# Mutating a nanobody against a phage tail assembly chaperone

The target is phage tail assembly chaperone protein E (also called 41 or 14) from Betaproteobacteria, possibly one domain of it: MKTYTLSFPVNAPDGGTITELTLRRLKAKEMKAVDLSPADGKVGGILKYVAIMSNVPLAVMDELDAADALQIVGEAADFLAPGTGATPSS

The starting nanobody, numbered sequentially along its chain: QVKLQESGGGLVQPGESLTLSCAVSVRQGKLLDVGWYRQAPGKQREMVASILLNIGESYLDSVKGRFTVSRDNTKNTVKLQMNSLKPEDTAIYYCNAFVYHKGEVDDYWGQGTQVTVSS

Folding the sequences together gives this model.
Amino acid sequence: MKTYTLSFPVNAPDGGTITELTLRRLKAKEMKAVDLSPADGKVGGILKYVAIMSNVPLAVMDELDAADALQIVGEAADFLAPGTGATPSS
Amino acid sequence: QVKLQESGGGLVQPGESLTLSCAVSVRQGKLLDVGWYRQAPGKQREMVASILLNIGESYLDSVKGRFTVSRDNTKNTVKLQMNSLKPEDTAIYYCNAFVYHKGEVDDYWGQGTQVTVSS
Repeated sequence: MKTYTLSFPVNAPDGGTITELTLRRLKAKEMKAVDLSPADGKVGGILKYVAIMSNVPLAVMDELDAADALQIVGEAADFLAPGTGATPSS
Repeated sequence: QVKLQESGGGLVQPGESLTLSCAVSVRQGKLLDVGWYRQAPGKQREMVASILLNIGESYLDSVKGRFTVSRDNTKNTVKLQMNSLKPEDTAIYYCNAFVYHKGEVDDYWGQGTQVTVSS
């Protein structure tokens, strides 16, 4: 698990304030259950995974400050796709 | 930097298949999404298929069931298998990479490969 502290806390639908997101790993079945579409956009699609990883409603993701959203995208990528352009074994 | 090189385009008959391939190199940053877009004459570029975070596949509705996107992380290649091709699939197909680096995201594009399905 990894905790990310929001620079700009957001209000939860139930009236509370969310100041941090705690990210857990996902199982493949959880990722496959997410319905991705072109309308989500690439950041939006990743935030759907983040909502599941952090166990918060997707509506919370819609309220994130853009700076927090982009940082969370980077954190989620470390969990789900840690390598970037990595050299294949030969 | 990010480098993309497409291959596999060509001229085919309706009902035939093609496989597009894209060699993807990301030296710095994290590759969040990789996929294929296309642009036909007089139309806007549209997403055809993509892979988000190595598993989340998305497809344009008109190609679902006919096209399959896949990624080989060991070879850093992204492939688009195009089956049951139709004249309306004629377009320039572009490889796209969406990369996160130091709090920023950017799209990178290949030069494009022509796919022509004869009418």

Nothing here is measured: every structure and every effect on binding is a model's prediction.

1. How do the nanobody mutations Ile55→Thr and Phe98→Tyr alter the interaction? They are predicted to diminish it relative to the starting design, which stays the parent. In CDR2, the smaller threonine keeps the target's Met31 but loses Ala28. In CDR3, tyrosine keeps the target's Lys42 but loses Val43, and the binder's Asp107 gives up its salt bridge to that lysine. Both side chains become more polar, which may suit these greasy contacts poorly.

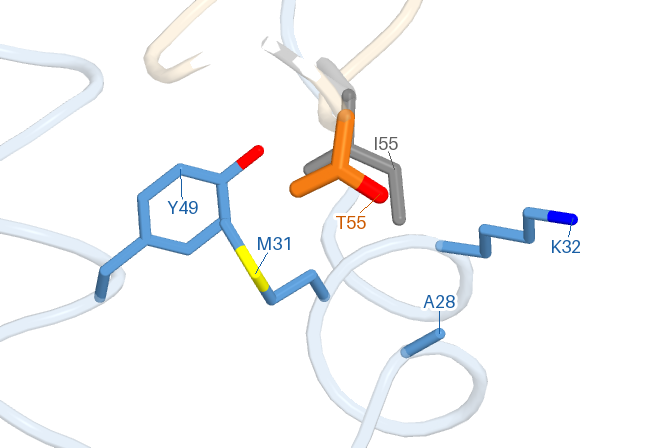
Ile55→Thr near Ala28, Met31, Lys32 and Tyr49, with the old side chain gray, the new one orange and target residues blue. Dashes in these pictures mark polar contacts in a single prediction; a bond that most other predictions lack is treated as absent in the text.

2. Does a variant with Val26→Gln and Leu52→Trp at least match the parent? No, it is predicted to fall short, and the model cannot place it reliably. Val26 in CDR1 has no stable contact, but Leu52 in CDR2 nestles against the target's Leu36, Gly45, Ile46 and Tyr49, where tryptophan may be too bulky.

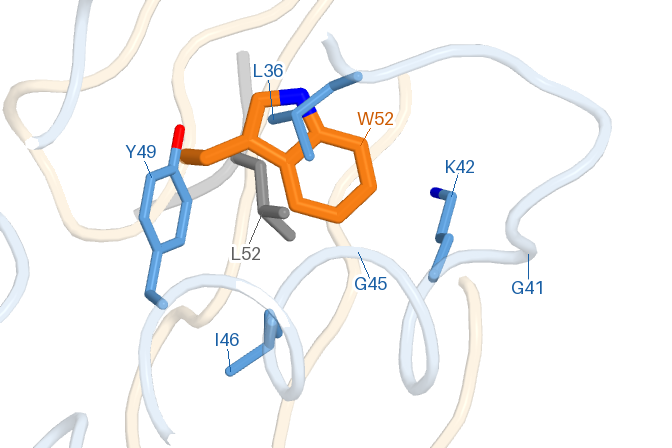
Leu52→Trp among the target's Leu36, Gly45, Ile46 and Tyr49.

3. How do Asp33→Glu and Asp107→Leu rate for binding? Most likely very harmful, with no dependable pose. The parent's aspartates, in CDR1 and CDR3, both form salt bridges with the target's Lys42. Lengthening one and removing the other's charge plausibly upsets that arrangement.

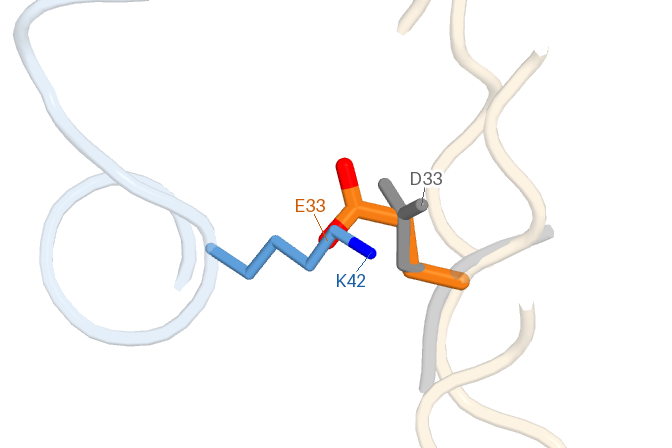
Asp33→Glu beside the target's Lys42, overlaid on the parent's pose.

4. Does binding drop with Leu52→Val, Ile55→His, Glu57→Thr and Tyr100→Met? No, predicted binding climbs, and this variant becomes the parent. Tyr100 in CDR3 rests on the target's Gly74, whereas flexible methionine also reaches Leu70 and Val73. Val52 keeps the target's Leu36, Ile46 and Tyr49, His55 keeps Met31, and Thr57 grazes Leu36. The broader hydrophobic contact may help, though no mutation is tested alone. The gain comes even as the binder's Asp33 loses its salt bridge.

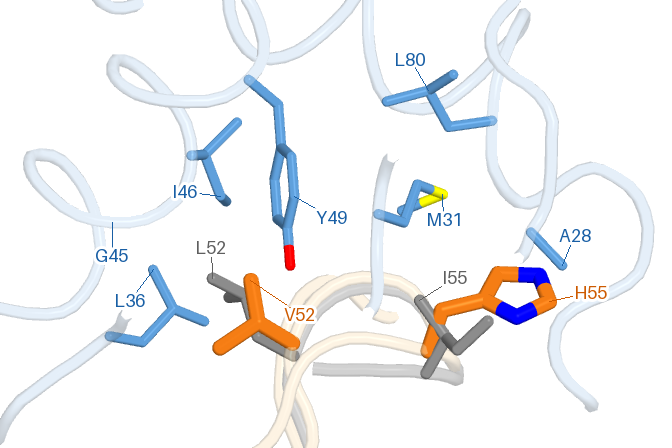
Leu52→Val and Ile55→His near the target's Met31, Leu36, Ile46 and Tyr49.

5. Is a variant with Gly56→Pro and Phe98→Tyr better, worse or the same? Far worse in the prediction, and its placement is uncertain. Gly56 in CDR2 brushes the target's Met31, Leu36 and Tyr49, and proline may distort the loop there. Tyrosine again adds a hydroxyl to the ring that lies against the target's Lys42 and Val43.

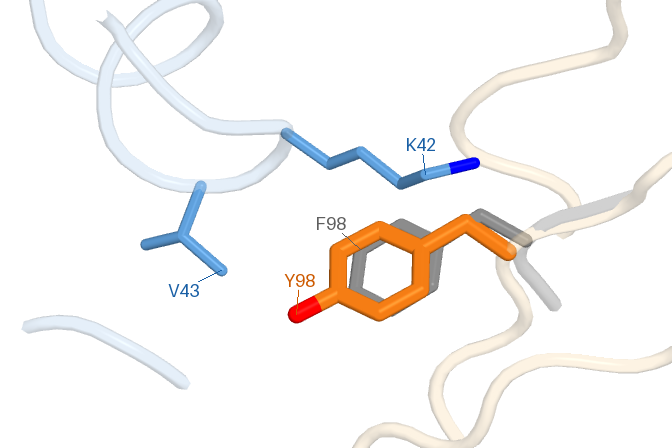
Phe98→Tyr beside the target's Lys42 and Val43.

6. Do Leu53→Arg, Asn54→Asp, Tyr59→Phe and Phe98→Leu strengthen, weaken or preserve binding? They weaken it greatly, by this estimate, leaving no trustworthy pose. Leu53 in CDR2 sits against the target's Ile46, Ala77 and Leu80, an unwelcoming place for a charge. Position 98 also loses its ring, while Asn54 and Tyr59 have only glancing contacts to lose.

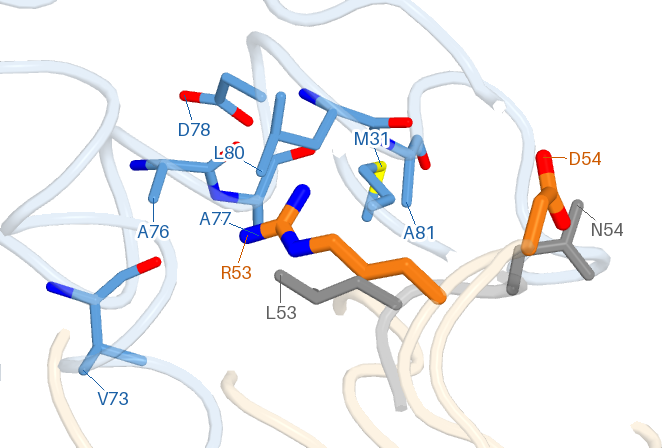
Leu53→Arg and Asn54→Asp near the target's Ala77, Leu80 and Ala81, overlaid on the parent's pose.

7. What do Val26→Glu and Gly56→Glu do to the interaction? The model finds it sharply diminished and settles on no clear arrangement. In this parent, Val26 makes a backbone hydrogen bond with the target's Thr87, which needs no particular side chain. The likelier trouble is a charged glutamate crowding the target's Met31, Leu36 and Tyr49 where glycine fits.

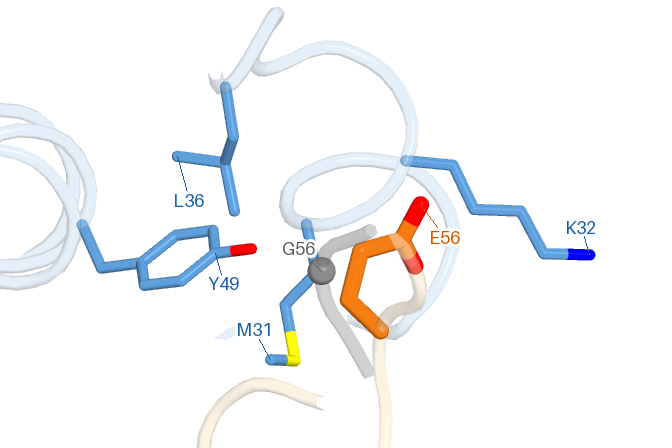
Gly56→Glu near the target's Met31, Lys32, Leu36 and Tyr49.

8. Do Leu31→His and Phe98→Leu clear the bar set by the parent? No, the variant is computed to fall far short, without a reliable pose. Leu31 in CDR1 hydrogen-bonds through its backbone to the target's Thr84, so contacts say little about that swap. Leucine at 98 may cover the target's Lys42 and Val43 less well than a flat ring.

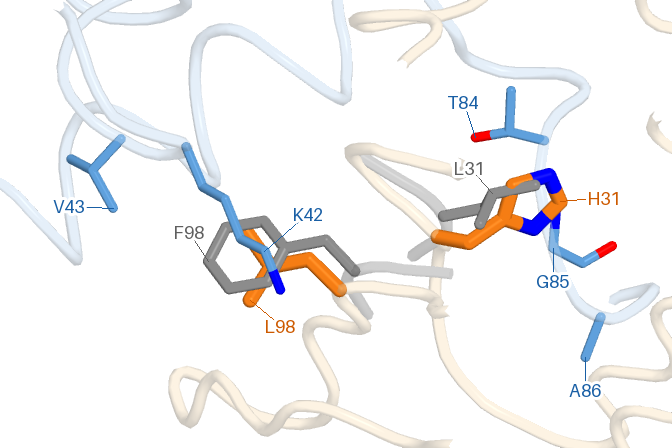
Leu31→His and Phe98→Leu with the target's Lys42, Val43 and Thr84.

9. How should we rate Gln28→Lys, Asp33→Glu, Leu53→Phe and Gly56→Leu? As very harmful to predicted binding, with the pose left in doubt. Gln28 and Asp33 touch the target only lightly in the parent. The other mutations add bulk to CDR2, perhaps more than the surface around the target's Ile46 and Tyr49 can accommodate.

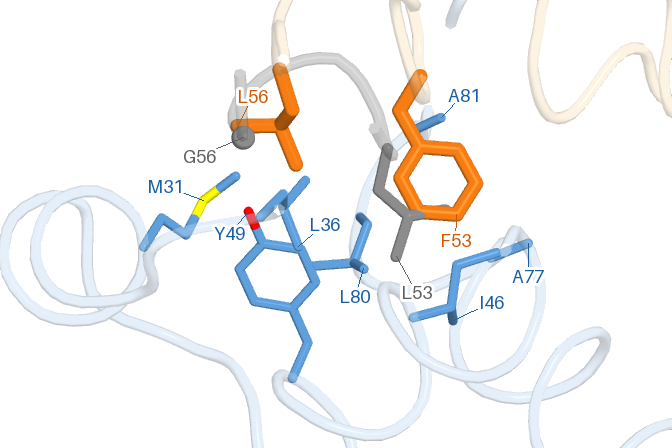
Leu53→Phe and Gly56→Leu near the target's Met31, Ile46, Tyr49 and Leu80.

10. Does binding fall with Val26→Gln, Leu53→Phe, Ser58→Met and Asp107→Gly? Yes, the model predicts a steep fall and cannot dock the variant convincingly. Glycine cannot keep Asp107's salt bridge to the target's Lys42. Larger side chains also replace Leu53 and Ser58, the latter lying against the target's Leu36 and Ser37, so several causes are possible.

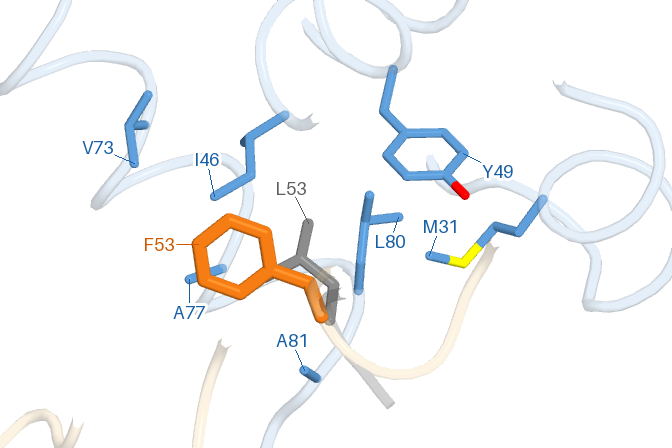
Leu53→Phe near the target's Ile46, Ala77 and Leu80, overlaid on the parent's pose.

11. How does a variant with Leu53→Trp and Met100→Ile compare with the parent? It is predicted to be far worse, with no well-defined complex. Tryptophan may overfill Leu53's place against the target's Ile46, Ala77 and Leu80. Branched isoleucine may also lack methionine's reach across the target's Leu70, Val73 and Gly74.

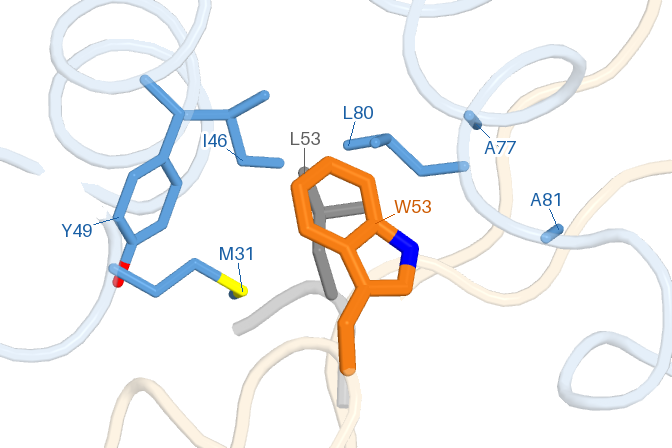
Leu53→Trp among the target's Ile46, Tyr49, Ala77 and Leu80.

12. What is the best estimate for Asp33→Val and Ser58→Asn? They strengthen modelled binding, and both pass into the new parent. Asp33 only skims the target's Lys42, while valine presses against it, probably along the lysine's hydrocarbon stem. Asn58 keeps serine's contacts with the target's Leu36 and Ser37, adds Pro38, and hydrogen-bonds to the Ser37 backbone. An amide is a natural partner for exposed loop backbone.

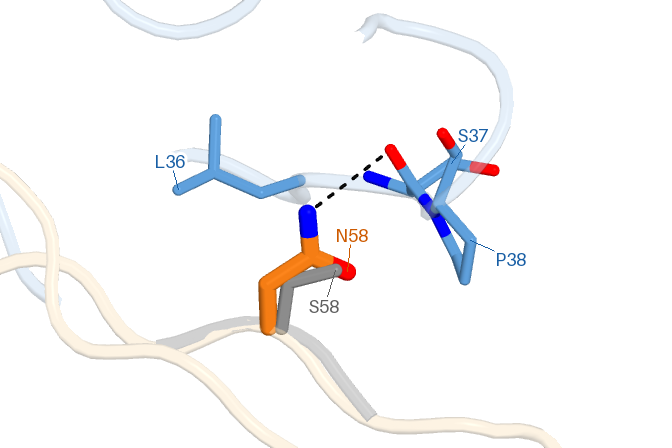
Ser58→Asn beside the target's Leu36, Ser37 and Pro38.

13. How do Gly29→Phe and Asn54→Thr change the interaction? They greatly enhance it in the prediction, making this variant the parent. Their own contacts do not explain why: Phe29 in CDR1 has no lasting contact, and Thr54 only brushes the target's Met31, Leu80 and Ala81. The loops may settle differently. The binder's Tyr37 now leans on the target's Lys42, Lys30 lies against Asp78 but loses its hydrogen bond to Gly74, and Leu53 trades Leu80 for Tyr49.

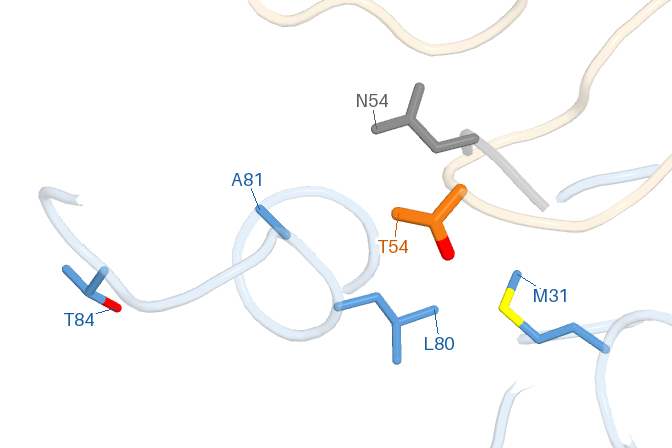
Asn54→Thr near the target's Met31, Leu80, Ala81 and Thr84.

14. Is a variant with Asn96→Ser and Asp107→Glu at least as good as the parent? No, it is predicted to fall well behind. Glutamate keeps the salt bridge to the target's Lys42, but the shorter serine in CDR3 loses Asn96's hydrogen bond to it, and the binder's Tyr37 no longer leans on it. Charge alone seems insufficient here.

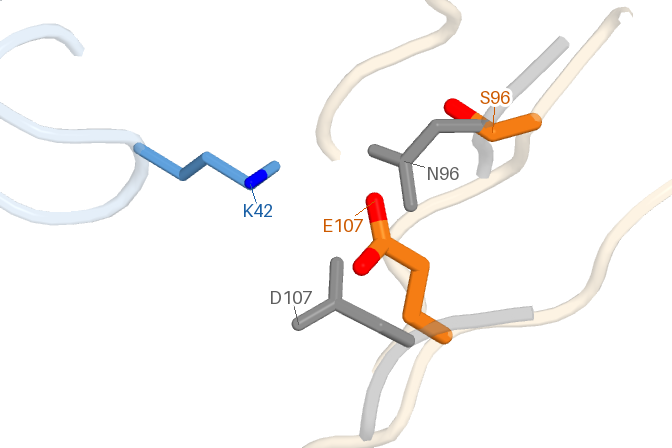
Asn96→Ser and Asp107→Glu around the target's Lys42.

15. Are Val33→Asp and Phe98→Met beneficial, harmful or neutral? Very harmful, most likely. Both new residues still touch the target's Lys42, but position 33 loses the target's Ile46, which valine reaches in this parent, and position 98 loses Val43. The binder's Leu32 also slips off Ile46, suggesting that hydrophobic cover beside the lysine matters.

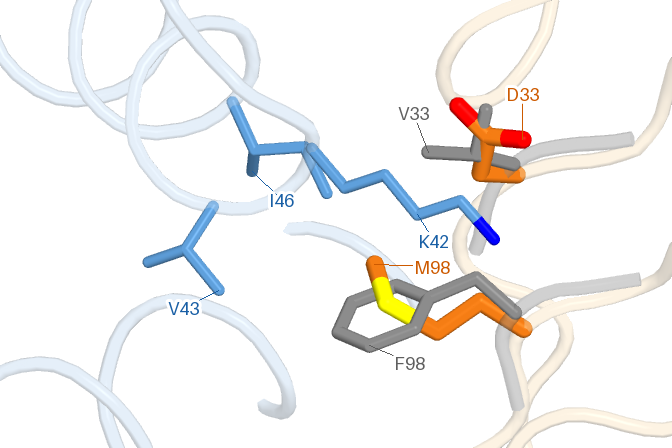
Val33→Asp and Phe98→Met with the target's Lys42, Val43 and Ile46.

16. Does binding decline with Lys30→Asp, Tyr59→Asp, Phe98→Ala and Met100→Lys? Yes, heavily in the model, which finds no convincing pose. Lys30 in CDR1 forms a salt bridge with the target's Asp78, which aspartate would be expected to repel. Alanine strips away the ring at 98, and new charges arrive near the target's Pro38 and Gly74.

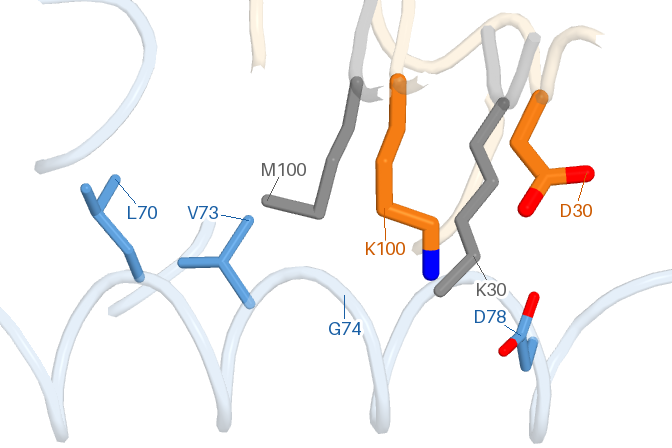
Lys30→Asp and Met100→Lys near the target's Leu70, Gly74 and Asp78, overlaid on the parent's pose.

17. Is binding better, worse or unchanged with Val33→Ser, Val52→Leu, Leu53→Asn and Asp107→Arg? It is predicted to be far worse, and the pose is unresolved. Arginine puts a positive charge where Asp107 pairs with the target's Lys42, while serine and asparagine replace hydrophobic contacts with the target's Ile46. Leu52, already present in the starting design, is a less obvious suspect.

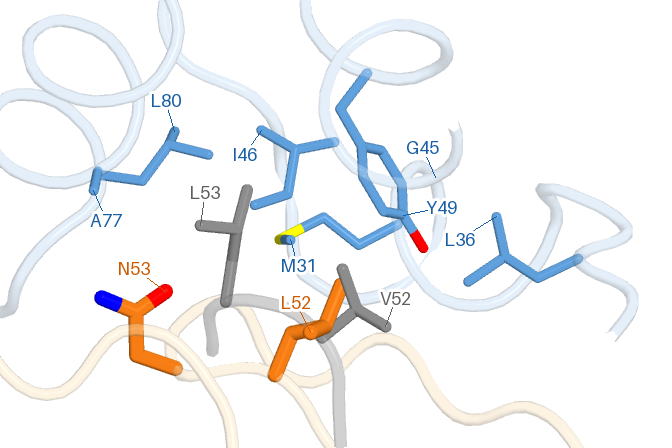
Val52→Leu and Leu53→Asn near the target's Leu36, Ile46 and Tyr49, overlaid on the parent's pose.

The best design is variant 13, which also carries the mutations of variants 4 and 12. It is predicted to bind far better than the starting nanobody, with a confidently modelled interface.

Its sequence: QVKLQESGGGLVQPGESLTLSCAVSVRQFKLLVVGWYRQAPGKQREMVASIVLTHGTNYLDSVKGRFTVSRDNTKNTVKLQMNSLKPEDTAIYYCNAFVMHKGEVDDYWGQGTQVTVSS

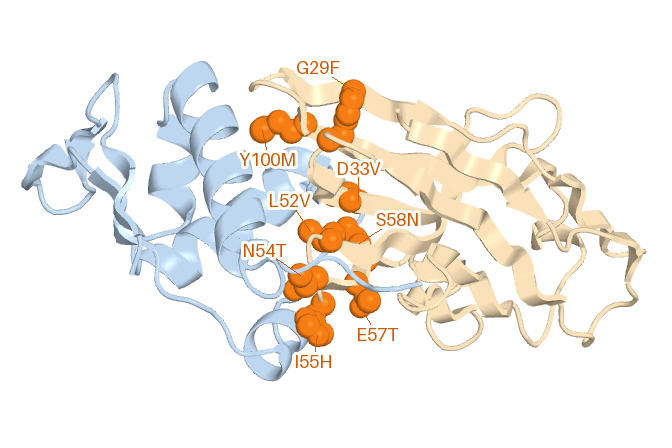
The final complex, with the target pale blue, the binder pale orange and side chains that differ from the start as orange spheres.

So what does this target want? Mutations always come in groups here, so preferences at single positions are inferences. Around the target's Lys42, the predictions favor a short acid at binder position 107, hydrogen bonds from Asn96 and framework Tyr37, and hydrophobic cover from Val33 and Phe98. On the patch around the target's Ile46 and Tyr49, they favor modest aliphatic side chains: Leu32, Val52 and Leu53.

At the edges, the favored design sets His55 against the target's Met31, Asn58 along the Leu36–Pro38 loop, Met47 on Pro38, Met100 on Gly74 and Val105 on Leu70, and pairs Lys30 with the target's Asp78. Phe29 and Thr54 are worth keeping together, though their role is unclear.

The predictions argue against aromatic bulk at binder positions 52 and 53, polar residues at 53, replacing Gly56 or Phe98, and losing the charge at 30 or 107.